Target: a DUF4296 domain-containing protein from Flavobacterium.

Target sequence: MKKLVIVLLLGTWLYGCQSSSVPEPENLIDEEDMVEIYYDMQVYQAIDNSMPGKLAEENIVLPESVFKKHQVTKKQFEDSDYYYAQNIKKYKKIFEEVKAKLEEQKESLKEVPQKPLPKPKS

Starting minibinder: MKSIIEKLLEELLKEDSHLDQIDIFDEAFDKYEKKAEEAEDEEERKEIIKEFIEAIRSILFNRDQ

Here is the predicted structure of the unmutated complex.
């Protein structure tokens, strides 16, 4: 047995296996889909806060109706959310996309030209 | 053609209503980014991320803290 073989084995042990602190979920929800899910959650909650009972009239239940719309389970969402949240900067970018979608919706409602204000009478 | 959700959202936005939860998200991100930058070691950073996830889930599921 050549001593060169022993040195090579020791070298491979030093490289070791890299393990992630949080493993990727088996059914990871794509970032773009997560944006859509978070967007719907924000919209539904805003409606529920401002118009109590309106969602119930339509048989919409939070958060289950959002998960059903996107064909995901609660566990799948929570596992994906946990995975993305490990990097606060990346997670923040997902929510910046959500905010951008809301601003886009708000801007589409303001496409009507602003009317000149009436003159002050004084 | 518009869903009931789109109609209700348009009604909210026409009233210049603010979506309060978006401001709450911004506050949480600012707080926890700063806490993570100030962490002294990896163990403290892991605890900060755990707190962050709990805070975000509280907002997402409309749970009082």
């Amino acid at each position: 047995m050549k001593k060169l073989v022993i040195v090579l084995l020791l070298g491979t042990w030093l490289y070791g296996c890299q393990s992630s602190s949080v493993p990727e979920p088996e059914n990871l929800i794509d970032e773009e889909d997560m944006v859509e899910i978070y967007y719907d959650m924000q919209v539904y909650q805003a409606i529920d806060n401002s118009m109590p009972g309106k969602l119930a009239e339509e048989n919409i239940v939070l958060p289950e109706s959002v998960f059903k719309k996107h064909q995901v389970t609660k566990k799948q969402f929570e596992d994906s959310d946990y995975y993305y949240a490990q990097n606060i900067k990346k997670y923040k970018k997902i929510f910046e996309e959500v905010k951008a979608k809301l601003e886009e919706q708000k801007e589409s409602l303001k496409e009507v030209p602003q009317k000149p204000l009436p003159k002050p009478k004084s | 053609m518009k869903s009931i959700i789109e109609k209700l959202l348009e009604e909210l936005l026409k009233e210049d209503s603010h979506l309060d939860q978006i401001d709450i998200f911004d506050e949480a991100f600012d707080k926890y980014e700063k806490k993570a930058e100030e962490a002294e070691d990896e163990e403290e950073r892991k605890e900060i991320i755990k707190e962050f996830i709990e805070a975000i889930r509280s907002i997402l599921f409309n749970r009082d803290q």

All structures, and all gains, losses and neutral effects described here, were computational estimates rather than measurements.

E10I with L13H was predicted to leave complex formation about unaffected. Binder Ile10 only grazed target Leu109, which Glu10 had rested against. Binder His13 kept the leucine's packing on target Lys106 and Leu109 and hydrogen-bonded to Gln105, apparently an even trade. The starting design was retained.

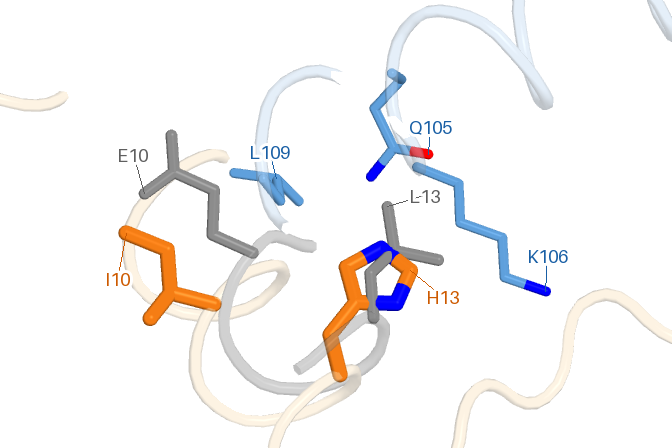
L13H and E10I beside target Gln105, Lys106 and Leu109, with old side chains gray, new ones orange and target residues blue. Only one of the repeated predictions is pictured each time, with dashes for its possible hydrogen bonds; the text counts only contacts that most of the models share.

Following D26E and R57V, the modelled complex was less stable. Binder Asp26 had formed a salt bridge with target Lys99, while binder Arg57 had paired with target Asp81 and hydrogen-bonded to the Glu78 backbone. A valine side chain can do neither, but the mutant gave no reliable pose to show what happened. Both substitutions were dropped.

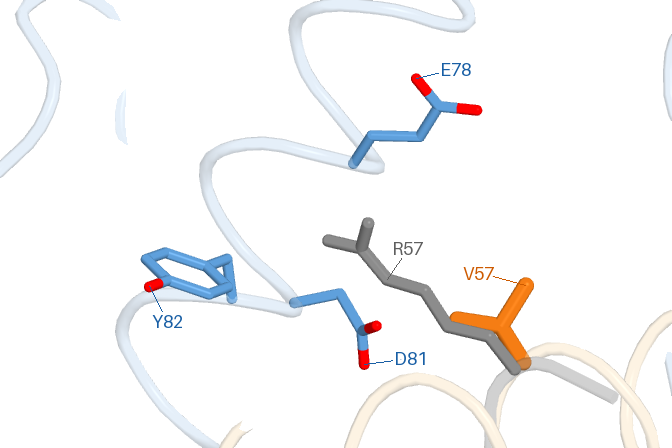
R57V near target Glu78, Asp81 and Tyr82.

The F25L/I53L mutant was expected to bind about as strongly as the starting design. Binder Leu25 kept target Phe95 but lost Gln42, and binder Leu53 kept target Tyr82 but lost Ala85. Preserving hydrophobic contact with the two aromatic rings may have sufficed. Neither substitution was adopted.

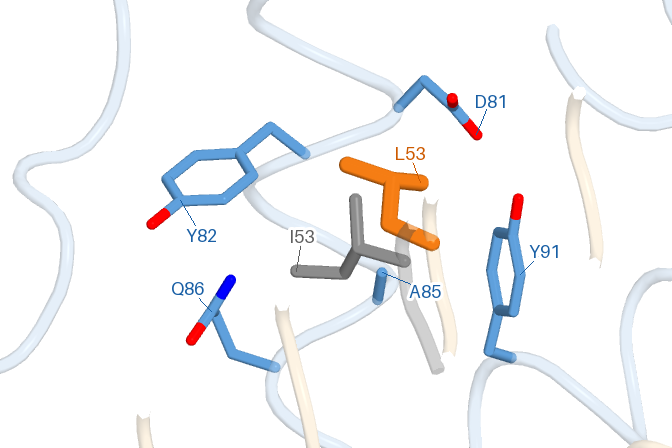
I53L near target Tyr82, Ala85 and Gln86.

S17A with F29L was predicted to favor complex formation. Binder position 17 made no lasting target contact before or after, and binder Leu29 met the same target residues as the phenylalanine: Tyr91, Lys92 and Phe95. The contacts did not explain the gain, though alanine may have steadied the binder's second helix. This mutant became the best design so far.

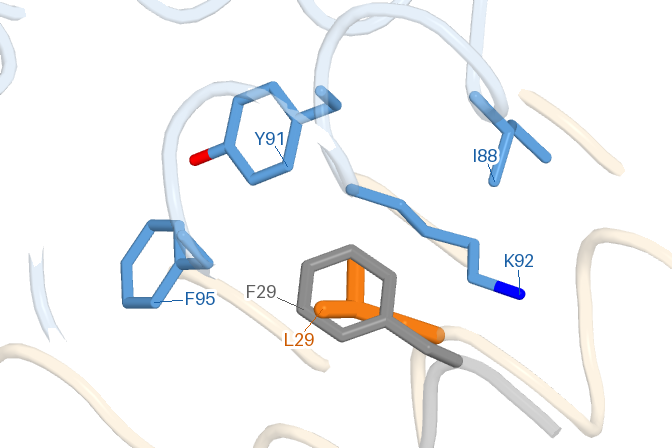
F29L among target Ile88, Tyr91, Lys92 and Phe95.

Following L8D and L19A, the computed complex was less stable than that of the best design so far. Binder Asp8 gained a salt bridge to target Lys54, but lost Met51 and put a charge against hydrophobic Ile47. Binder Ala19 no longer reached target Ala46 or Leu102. The ion pair probably could not repay the lost nonpolar packing, and the mutant was set aside.

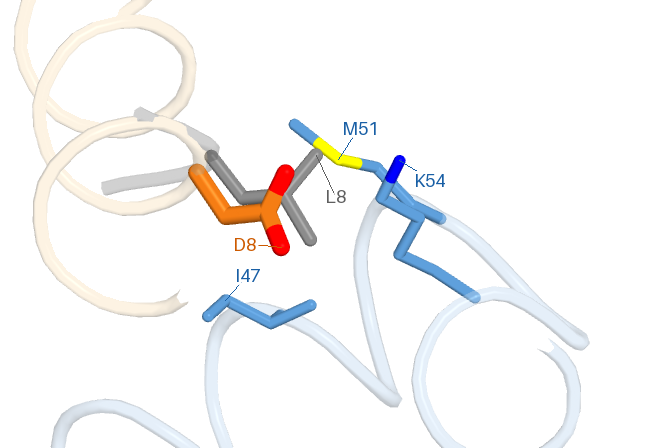
L8D beside target Ile47, Met51 and Lys54.

The F52A/L60F mutant was predicted to bind less strongly and was not kept. In the binder's third helix, Ala52 gave up the ring's contacts with target Ala85, Ile88 and Tyr91. Binder Phe60 stayed on target Tyr38 and Met41, exchanging Phe77 for Gln42 and Phe95. A gap left by the alanine was a plausible cause, though the bulkier Phe60 could also have contributed.

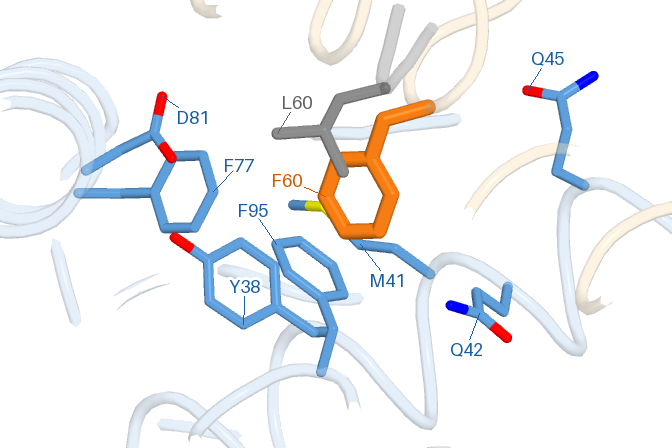
L60F among target Tyr38, Met41, Gln42, Phe77 and Phe95.

I22F with R57G left predicted complex formation essentially unchanged. Binder Phe22 kept target Gln42 and Leu102 and touched Val43 instead of Lys99. Binder Gly57 lost the arginine's links to target Glu78 and Asp81. Either those links were dispensable or the new ring offset their loss. Neither substitution was carried forward.

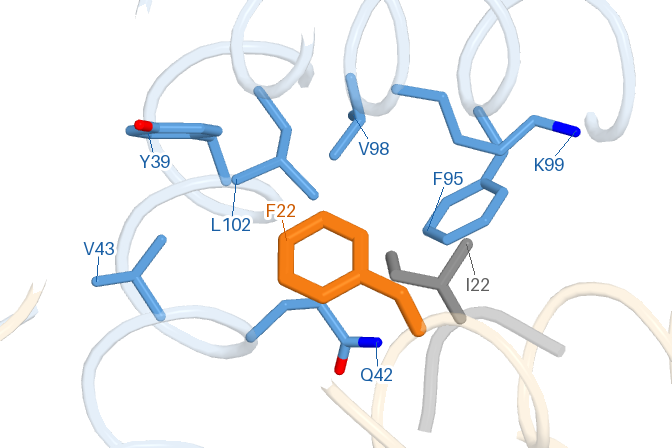
I22F near target Gln42, Val43, Lys99 and Leu102.

Following L13R and F25A, the complex was predicted to be far less stable, and no dependable pose emerged. Binder Leu13 had lain against target Gln105, Lys106 and Leu109, and binder Phe25 against target Tyr91 and Phe95. Placing a positive charge near the lysine, removing the aromatic ring, or both could have been responsible. The mutant was discarded.

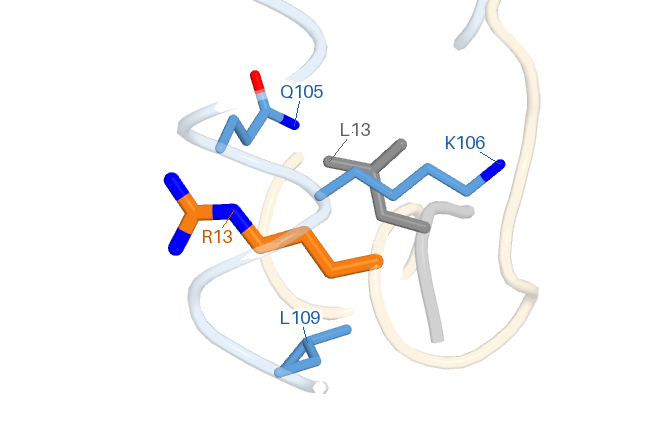
L13R with target Gln105, Lys106 and Leu109.

The L29F/F52L mutant was expected to bind about as strongly as the best design so far, which stayed in place. The restored binder Phe29 again met target Tyr91, Lys92 and Phe95. Binder Leu52 lost target Ala85 but held Ile88 and Tyr91, suggesting that leucine could fill enough of a site that alanine had left empty.

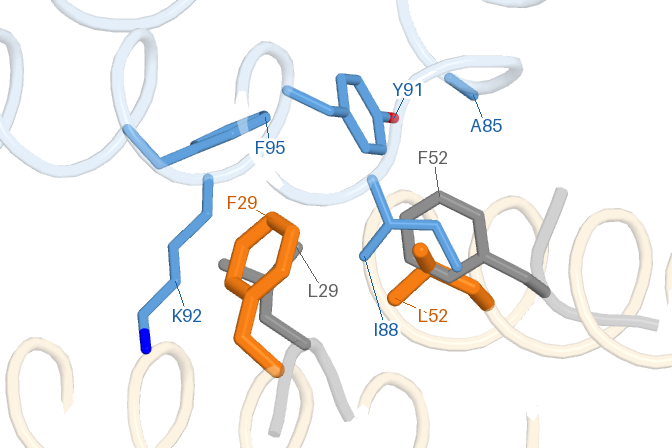
L29F and F52L near target Ala85, Ile88, Tyr91, Lys92 and Phe95.

L12V with K14L favored complex formation in the predictions. In the binder's first helix, Val12 kept target Ala46 and Ile47 while releasing Met51. Binder Leu14 settled against target Leu109, which the lysine had only brushed. Elsewhere, binder His18 reached target Leu102, and binder Glu37 paired with target Lys89. Better hydrophobic coverage of Leu109 may have helped, although neither substitution was tested alone. Both were carried forward.

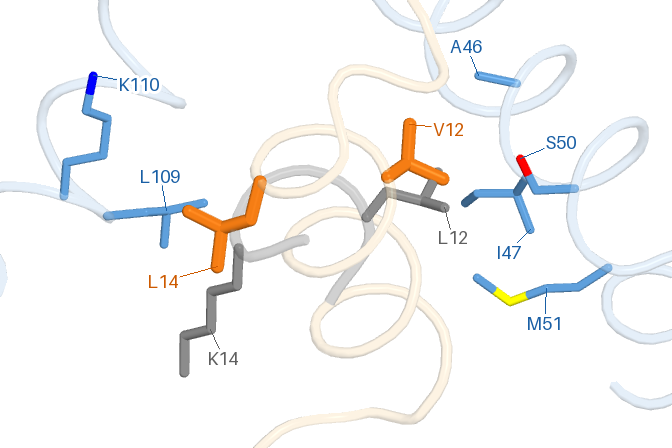
L12V and K14L near target Ala46, Ile47, Met51 and Leu109.

Following H18A and I53R, the modelled complex lost stability. Binder Ala18 only skimmed target Leu102, where the histidine had packed. Binder Arg53 kept target Tyr82, lost Ala85 and formed no salt bridge with the nearby acidic residues. Either loss of packing could have mattered, and neither substitution was kept.

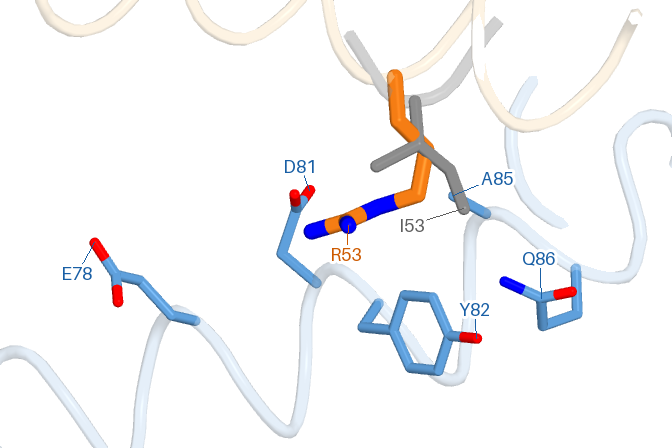
I53R near target Glu78, Asp81, Tyr82 and Ala85.

The Q21V/F61L mutant was computed to bind less strongly and was dropped. Binder Val21 touched target Gln42 but could not replace the glutamine's hydrogen bond to target Gln45. Binder Phe61 had spanned target Met41, Pro63, Phe67 and Phe77, whereas leucine reached only Pro63. Both the polar bond and the broad aromatic contact may have been useful.

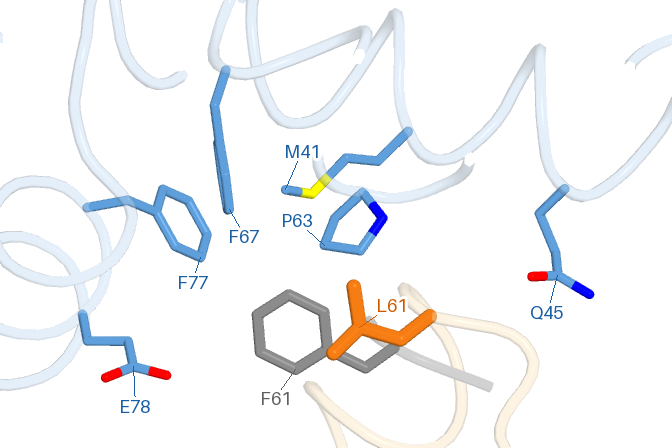
F61L among target Met41, Pro63, Phe67 and Phe77.

L13A with A36L was predicted to strongly disfavor complex formation. Binder Ala13 lost hold of target Gln105, Lys106 and Leu109, and the binder shifted on the target. Binder Leu36, like the alanine before it, scarcely met target Ile88. This second large setback involving binder Leu13 suggested an anchoring role, one that histidine had apparently been able to fill. The mutant was discarded.

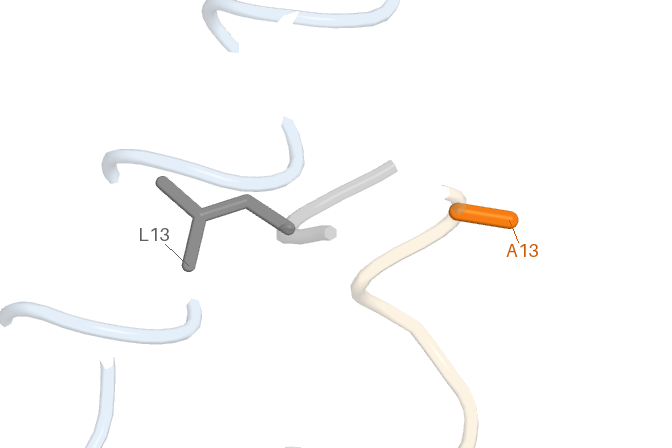
L13A with the old binder overlaid on the new pose and no target residue near enough to draw.

Following L9T and D26E, the predicted complex was more stable. Binder Thr9 preserved the contact with target Val43. Binder Glu26 kept the salt bridge to target Lys99 and added packing on Phe95, while remaining near the like-charged Glu96. Its longer reach may have helped, in which case the earlier D26E setback owed more to R57V or to the different background. Both substitutions entered the best design so far.

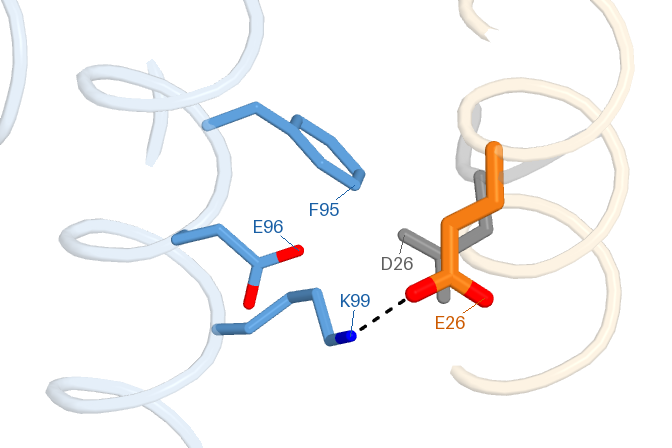
D26E beside target Phe95, Glu96 and Lys99.

The A36L/F52L mutant was expected to bind more strongly, and both substitutions were kept. Binder Leu52 retained only target Tyr91, while binder Leu36 now pressed against target Ile88 and binder Glu33 gained packing on target Ile88 and Lys92. Each substitution had appeared before with another partner and no gain, so the two may have been complementary, with the smaller residue at 52 making room for the larger one at 36.

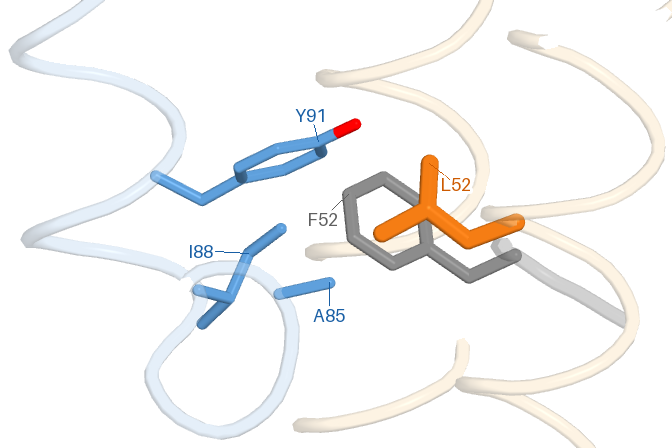
F52L near target Ala85, Ile88 and Tyr91.

H18A with D64P was computed to disfavor complex formation and was not adopted. Binder Ala18 again made only glancing contact with target Leu102, and binder Gln21 lost its hydrogen bond to target Gln45. Binder loop position 64 had no persistent target contact with either residue. Two setbacks sharing H18A pointed toward a role for the histidine, although a backbone effect of proline could not be excluded.

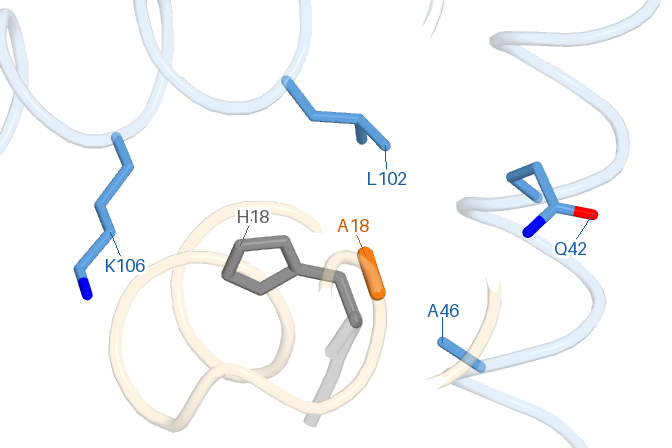
H18A near target Gln42, Ala46, Leu102 and Lys106.

The best design overall was the A36L/F52L mutant, which also carried L9T, L12V, K14L, S17A, D26E and F29L. It was predicted to bind far better than the starting design, with a confidently modelled interface.

Final minibinder: MKSIIEKLTEEVLLEDAHLDQIDIFEEALDKYEKKLEEAEDEEERKEIIKELIEAIRSILFNRDQ

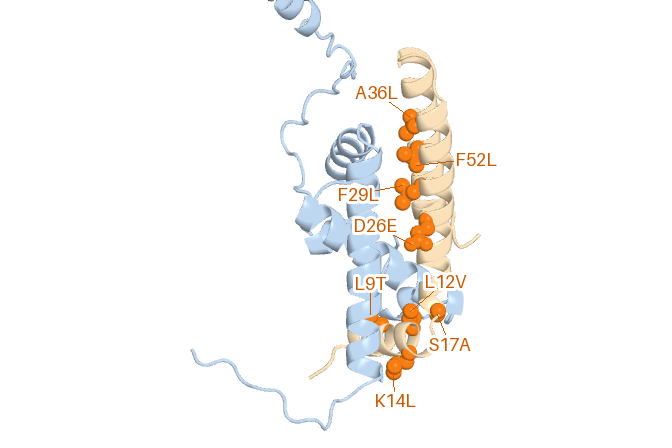
The final complex, with the target pale blue, the binder pale orange and side chains that differ from the start as orange spheres.

The predictions favored a helical binder with broad hydrophobic packing, although paired substitutions left individual roles inferred. On the first helix, binder Leu13 appeared to anchor against target Gln105, Lys106 and Leu109, supported by binder Leu14, while nonpolar binder residues at 8 and 12 covered target Ile47. Binder positions 25 and 29 accepted leucine or phenylalanine against target Phe95. Leucines at binder positions 36 and 52 together suited target Ile88 and Tyr91, and binder Leu60 and Phe61 covered the region around target Tyr38, Met41 and Pro63.

The favored polar residues were binder His18 against target Leu102, binder Gln21 hydrogen-bonding to target Gln45, and an acidic binder residue at 26 facing target Lys99. The predictions argued against mutants that cut binder positions 13, 18, 19, 25 or 52 down to alanine, put charges at 8, 13 or 53, or gave up Gln21 and Phe61 together.